# Side-chain changes in a minibinder against a DUF6843 protein

The target is a DUF6843 domain-containing protein from Chromatiaceae.

Target sequence: MTTTFTLPNFKSILLCSFASALLSYSLTACSDPVQQREAEHYILPANYVGAFYVIFDQASGEPLQYQHDARQYQIPANGVLLTQAKISEGAIAADKLRFFRQNAPEQLTEITSRWLTSIDTEQAYQDNTTYIFGGGPGVYSSSELKCDIHFRGFHIGTKSQILDEVNHFDIESFIRQNKLNCD

Starting binder sequence: MSRLVDAELDEDNRLYLEIENYDEDTGDETSFKAYIEDFDIDSSKDLKLIVKQYTDDEEVYDEAKEVLKEAVK

In silico complex, binder last:
């Protein structure tokens, strides 16, 4: 009797490899399809600092405009764009999400820095870089509305400007003061 | 009057906030559900800024900070 230490373990290894291939196939299949939203360009006024918002599904708002295959969101001086557009959902590649200040009618300055890390207050006073922070989707609900109000909220400024409370405003106060509706 | 309904931080550093507001004069109940991408839990100043988008109530910020510190542990 030859105790078969022949590589019949090779056949067992092949069976495990087949099972590993199935597991690898399952792990690949478990990757959720990434829902991609279209490119977005945000155009801010020159020198704008602080919170800014886009509020969607507003019949009296601006119509959706496109340029360079991207949604164009022109932020007004009060920091809140009302748009007829529906919110676009999904992931967006970093090079598709772009922010600008409009210094003159044909002069845009791109803002490329994101506030992705904290800094202490003393370092913030020495940092003159302009940042963009925020941009996730939000929903406002009220028992008096027939539907929800969808928005995206952001901040622009140096870290010290963003931390300065003079540059803050909450979207609920805006919605209530302007009597916004979703119809 | 504001209160924190939920605060969660997922493995992709997405913050979820749910804040409820009640208007005592009208009885109107409103709420906000918001997601914040690329959130840094170690930045308490950033959390305060985010919460101020939805309420001036400092207790909501304090509650959110405590809930998120517990969830991270």

All structures and shifts in binding described here are computational predictions, not experimental observations.

## Step 1: F32->Y

Binder F32, in the third strand, lies against target Y140, F151, I171 and E172. With tyrosine there, predicted binding is about the same, and the change is dropped. Y32 keeps F151 and hydrogen-bonds to E172 in a shifted pose, so the polar gain may offset the lost packing.

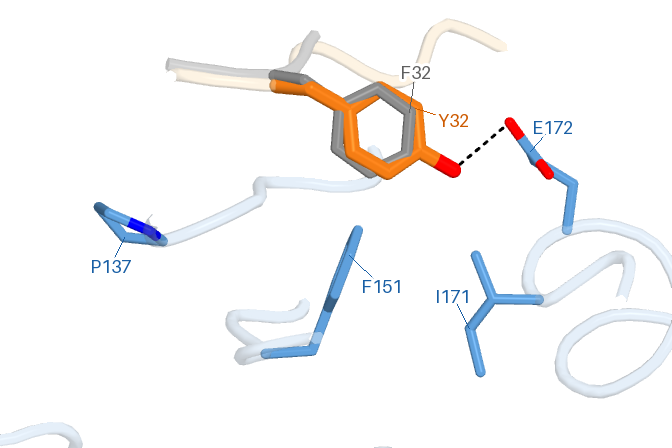
F32->Y, with the old binder overlaid on the new pose, the old side chain gray, the new one orange, and target P137, F151, I171 and E172 blue. These views use one predicted model apiece and draw its polar contacts as dashes; a bond that most other predictions lack is treated as absent in the text.

## Step 2: D42->Y and Y54->T

Binder loop residue D42 has no stable partner, while Y54, in the first helix, rests on target F151. Predicted affinity is lower with this pair. No reliable pose emerges; losing the aromatic ring at 54 is a plausible cause, but the changes are not separated.

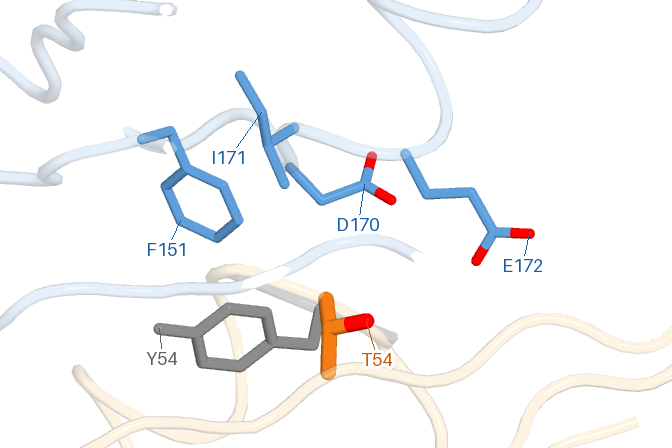
Y54->T beside target F151, D170, I171 and E172.

## Step 3: E37->Y and D46->L

The binder's E37 sits in a loop without lasting target contacts, and its helical D46 touches target W115. The variant is expected to be a far stronger binder and becomes the parent sequence.

Y37 lies along target G134, G135, G136 and P137, with a backbone hydrogen bond to G134. L46 meets target I119, F133 and L163. Glycines leave the backbone accessible to a flat ring, and leucine suits a nonpolar patch better than aspartate does, so either change or both may be responsible.

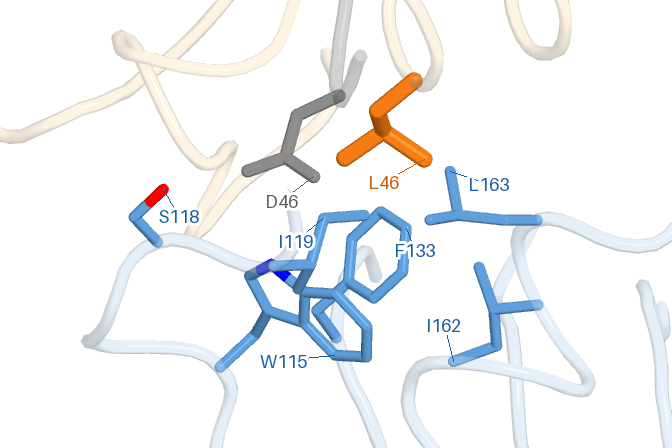
D46->L among target W115, I119, F133 and L163.

## Step 4: L49->V and K52->L

In the binder helix, L49 grazes target I162, L163 and H168, while K52 forms a salt bridge with E165 and a backbone hydrogen bond to H168. Predicted binding is much weaker after these changes. The binder cannot be placed with confidence, though the missing charge and valine's poorer fit to helices are both possible causes.

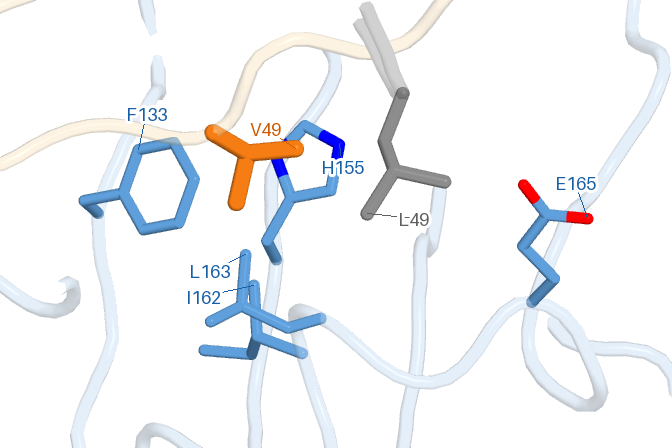
L49->V, overlaid on the earlier pose, near target F133, I162 and L163.

## Step 5: D28->E and I50->Q

Binder strand residue D28 sits against the similarly charged target E144, and helical I50 contacts target F133 and H155. By the score, the variant is inferior. E28 gains a hydrogen bond to target S142 and a salt bridge with R176, while Q50 retains only F133. Placing a polar amide against that ring may cost more than the new bonds return.

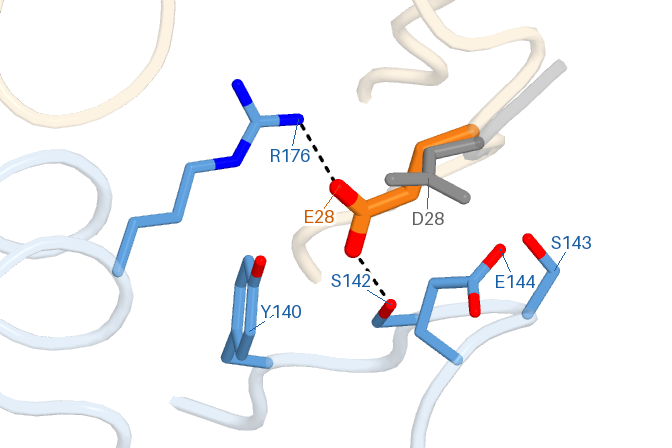
D28->E near target S142, E144 and R176.

## Step 6: L49->P

Proline replaces binder L49, which lightly touches target I162, L163 and H168. Predicted affinity is far lower. P49 contacts H168, but the pose moves and binder Y35, Y37 and I50 lose contacts. Proline lacks the backbone hydrogen needed for helical bonding and probably distorts the helix.

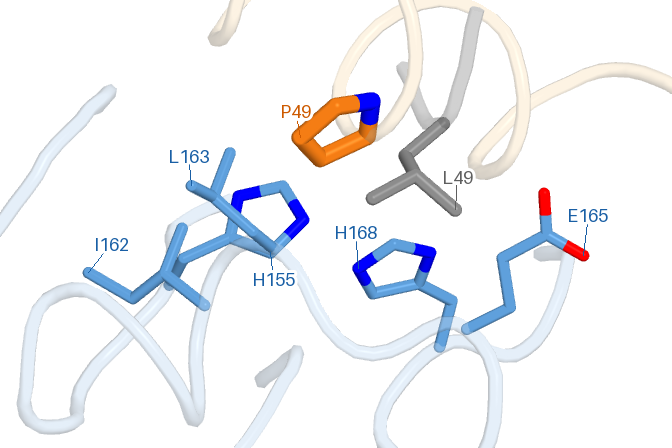
L49->P beside target I162, L163 and H168.

## Step 7: Y37->A and Q53->D

Binder Y37 covers target G134 through P137. Binder Q53, in the helix, hydrogen-bonds to target Y53 and H155 and to the backbone of I171. Replacing both is expected to give a weaker binder. A37 only brushes the target, and D53 keeps just the backbone bond, so the loss could arise at either site.

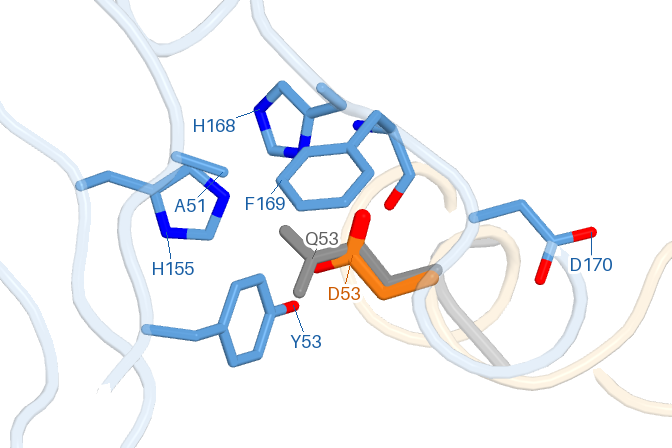
Q53->D near target Y53, H155 and D170.

## Step 8: F32->Y and Y35->E

On the binder strand, F32 nestles among target Y140, F151, I171, E172 and I175, while Y35 covers G136 and P137 and pairs with the P137 backbone. Predicted binding is far weaker. The pose shifts, E35 bonds to the target G135 backbone instead, and binder E29 loses its pairing with target S143. Since F32->Y alone is neutral in an earlier parent sequence, losing the Y35 ring is the likelier cause.

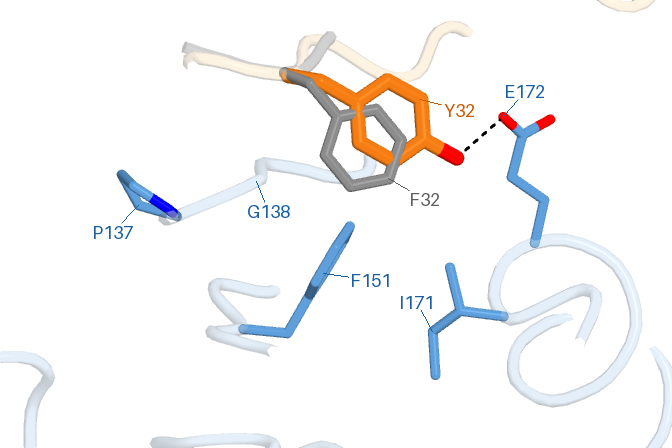
F32->Y, with the old binder overlaid on the new pose, near target F151, I171 and E172.

## Step 9: Y54->L

Binder Y54 touches target I171 in the parent sequence. With leucine in its place, the design is far inferior by the score. There is no trustworthy pose to explain why, but the result suggests that hydrophobicity alone cannot replace tyrosine's ring or hydroxyl.

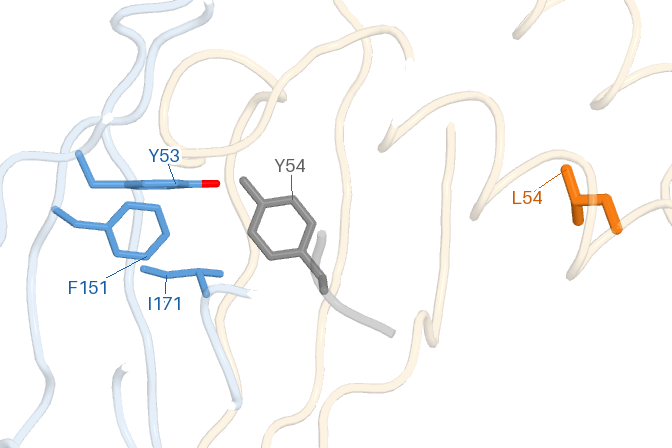
Y54->L, overlaid on the earlier pose, beside target Y53, F151 and I171.

## Step 10: Y35->I and Q53->L

Binder Y35 lies over target G136 and P137, and binder Q53 bonds to target Y53, H155 and I171. The two aliphatic replacements give much lower predicted affinity. In an altered pose, I35 has no persistent contact, L53 meets target F133, H155 and H168 without hydrogen bonds, and strand pairing with target S143 is lost. As in step 8, the Y35 ring may be needed to keep the strand aligned.

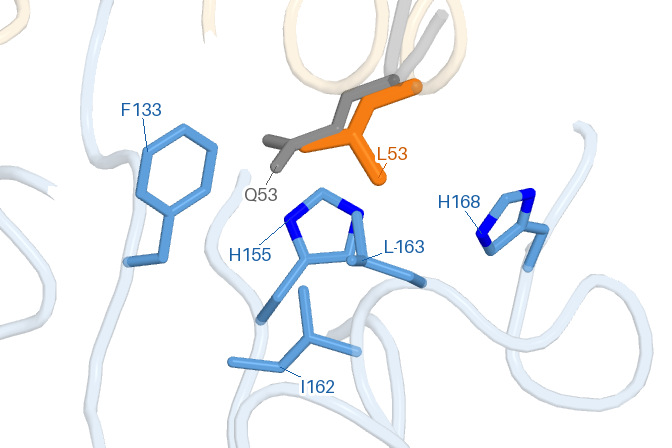
Q53->L, with the old binder overlaid on the new pose, near target F133, H155 and H168.

## Step 11: A34->V

Binder strand residue A34 scarcely reaches target P137, G138 and F151. Predicted binding is stronger with valine, and this variant becomes the parent sequence. V34 fits against G138 and F151, and binder D28 regains a salt bridge with target R176. Valine favors strands and probably fills a small gap that alanine leaves open.

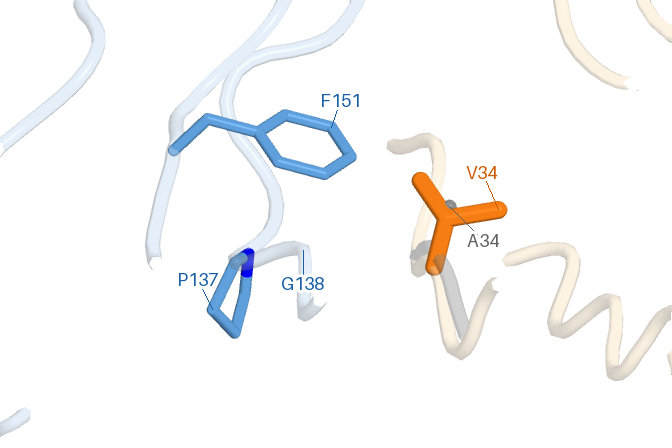
A34->V beside target P137, G138 and F151.

## Step 12: V34->H and F39->W

Binder V34 contacts target G138 and F151, while loop residue F39 skims target L116. This pair is expected to make a weaker binder. H34 keeps both partners and bonds to the target G136 backbone, and W39 reaches F133, yet binder Y35, Q53 and Y54 lose packing. The larger side chains may be displacing their neighbors.

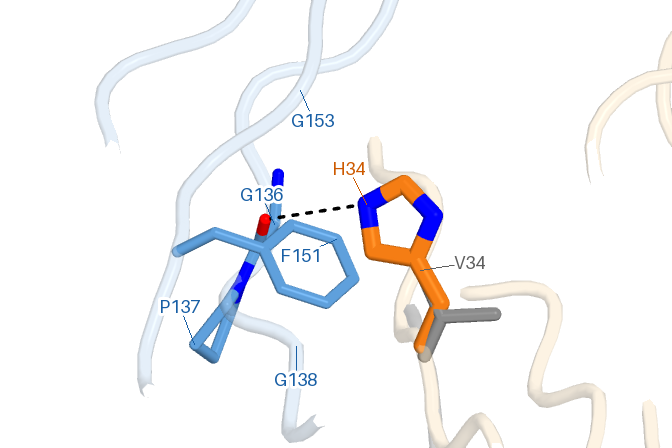
V34->H near target G136, G138 and F151.

## Step 13: D28->F and K52->R

Binder D28 now hydrogen-bonds to target S142 and S143, touches E144 and pairs with R176; binder K52 pairs with target E165. Predicted affinity is essentially unchanged, and the parent sequence stays. R52 preserves the salt bridge, while F28 touches only E144. Relief of charge repulsion may balance the lost polar bonds.

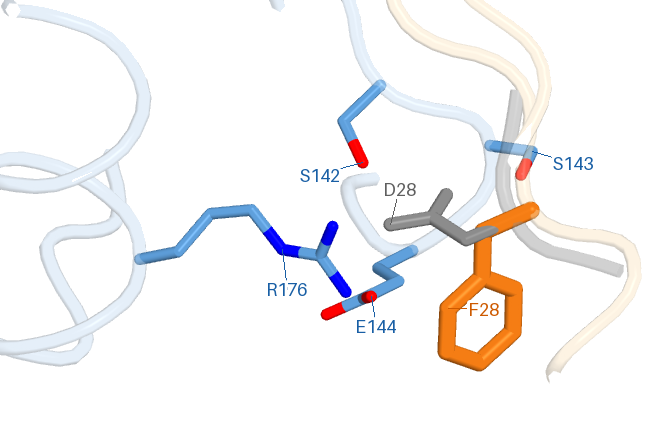
D28->F beside target S142, S143, E144 and R176.

## Step 14: R14->V

R14, in the binder's second strand, makes no sustained contact with the target. The valine variant is equivalent by the score and is not retained. V14 finds no partner either, as expected of a position outside the interface.

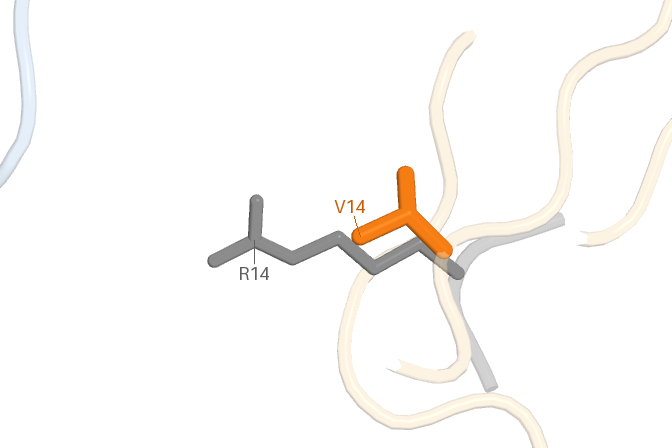
R14->V, with no target residue close enough to draw.

## Step 15: T30->S

Binder strand residue T30 rests against target Y140 and S142 and hydrogen-bonds to E172. Serine leaves predicted binding about level, so T30 stays. S30 makes the same contacts, suggesting that threonine's methyl group adds little.

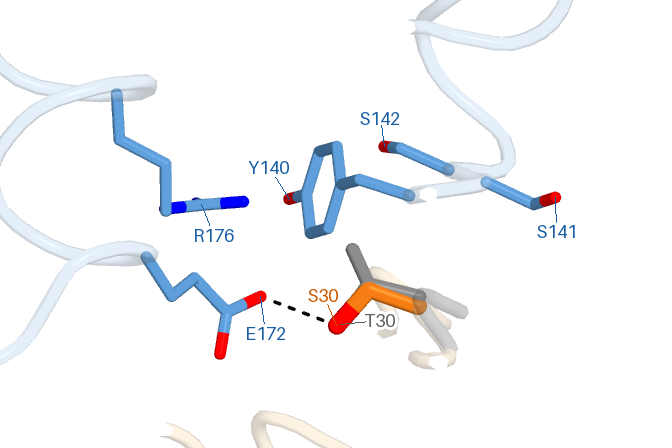
T30->S near target Y140, S142 and E172.

## Step 16: Y37->D and Q53->L

Binder Y37 lines the target's glycine loop, and binder Q53 bonds to target Y53 and touches H155. The variant is expected to be a much weaker binder. D37 leaves the glycines for a backbone hydrogen bond to target T117, and L53 keeps only H155. Both the ring and the amide plausibly matter, although neither is removed alone in any step.

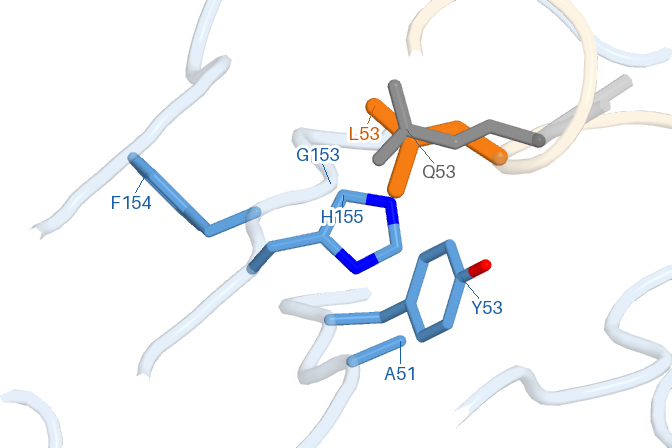
Q53->L, with the old binder overlaid on the new pose, near target Y53 and H155.

## Step 17: K33->F and S43->R

Binder K33 pairs through its backbone with target V139, and loop residue S43 hydrogen-bonds to target D120. With both replaced, predicted affinity is far lower. The pose shifts: F33 lies against target P137 and V139 and pairs with P137, R43 only grazes T117 and S118, and binder E29 loses its bond to target S143. The strand appears to slip out of register, though either change could be the trigger.

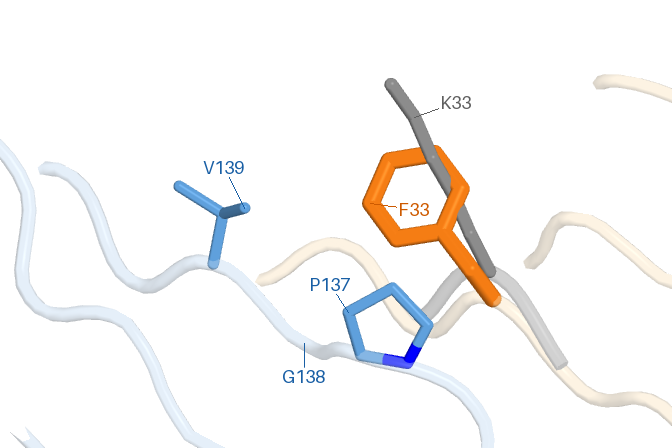
K33->F, with the old binder overlaid on the new pose, beside target P137, G138 and V139.

## Step 18: D28->F and S43->D

Binder D28 engages target S142, S143, E144 and R176, while binder S43 bonds to target D120. Predicted binding is about the same, and neither change is kept. F28 contacts only E144, and D43 makes glancing contact with target L163. The polar bonds at these two positions seem dispensable.

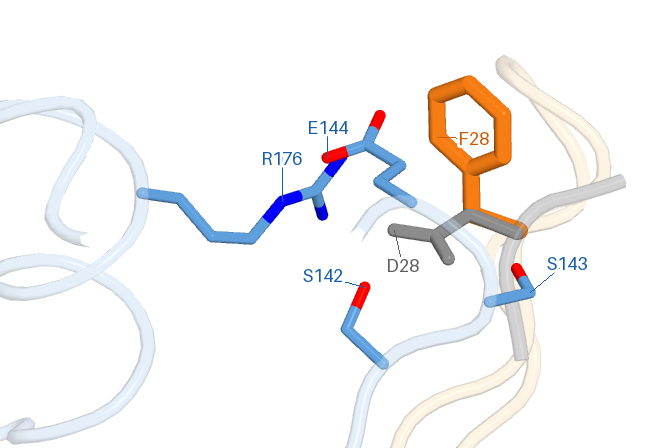
D28->F near target S142, S143, E144 and R176.

## The final design and what the predictions favor

The best design carries A34->V, E37->Y and D46->L. Its predicted binding is far stronger than that of the start, and its interface is modelled with confidence.

Final binder sequence: MSRLVDAELDEDNRLYLEIENYDEDTGDETSFKVYIYDFDIDSSKLLKLIVKQYTDDEEVYDEAKEVLKEAVK

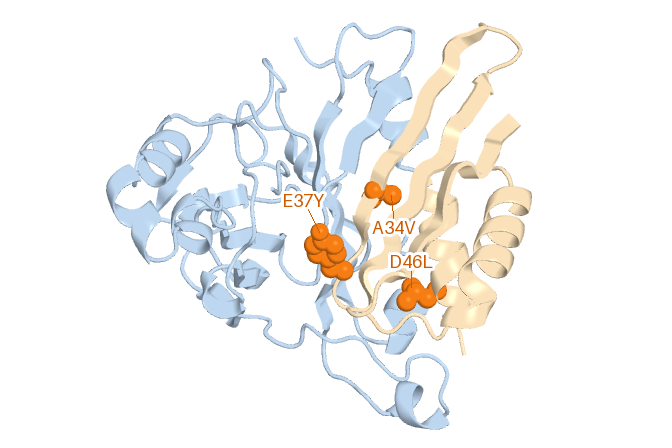
The final complex, with the target pale blue, the binder pale orange and the side chains that differ from the start as orange spheres.

The predictions favor a binder strand whose positions 29, 31, 33 and 35 pair through the backbone with target S143, S141, V139 and P137. Along it, they favor an aromatic residue at 32, a compact hydrophobic one at 34 against target F151, and tyrosines at 35 and in the following loop at 37, covering the target's glycine-rich stretch.

On the binder helix, the favored pattern is nonpolar side chains at 46, 49 and 50, facing target F133 and L163, and a positive charge at 52 for target E165. Glutamine at 53 and tyrosine at 54 both hydrogen-bond to target Y53. Several of these preferences rest on paired changes, with the most direct evidence at 34, 49 and 54.

Binder positions 14, 28 and 30 appear tolerant. The predictions disfavor proline in the helix, removal of the interface tyrosines, added bulk at 34 and 39 together, and changes that pull the strand out of register, even when they create new contacts nearby.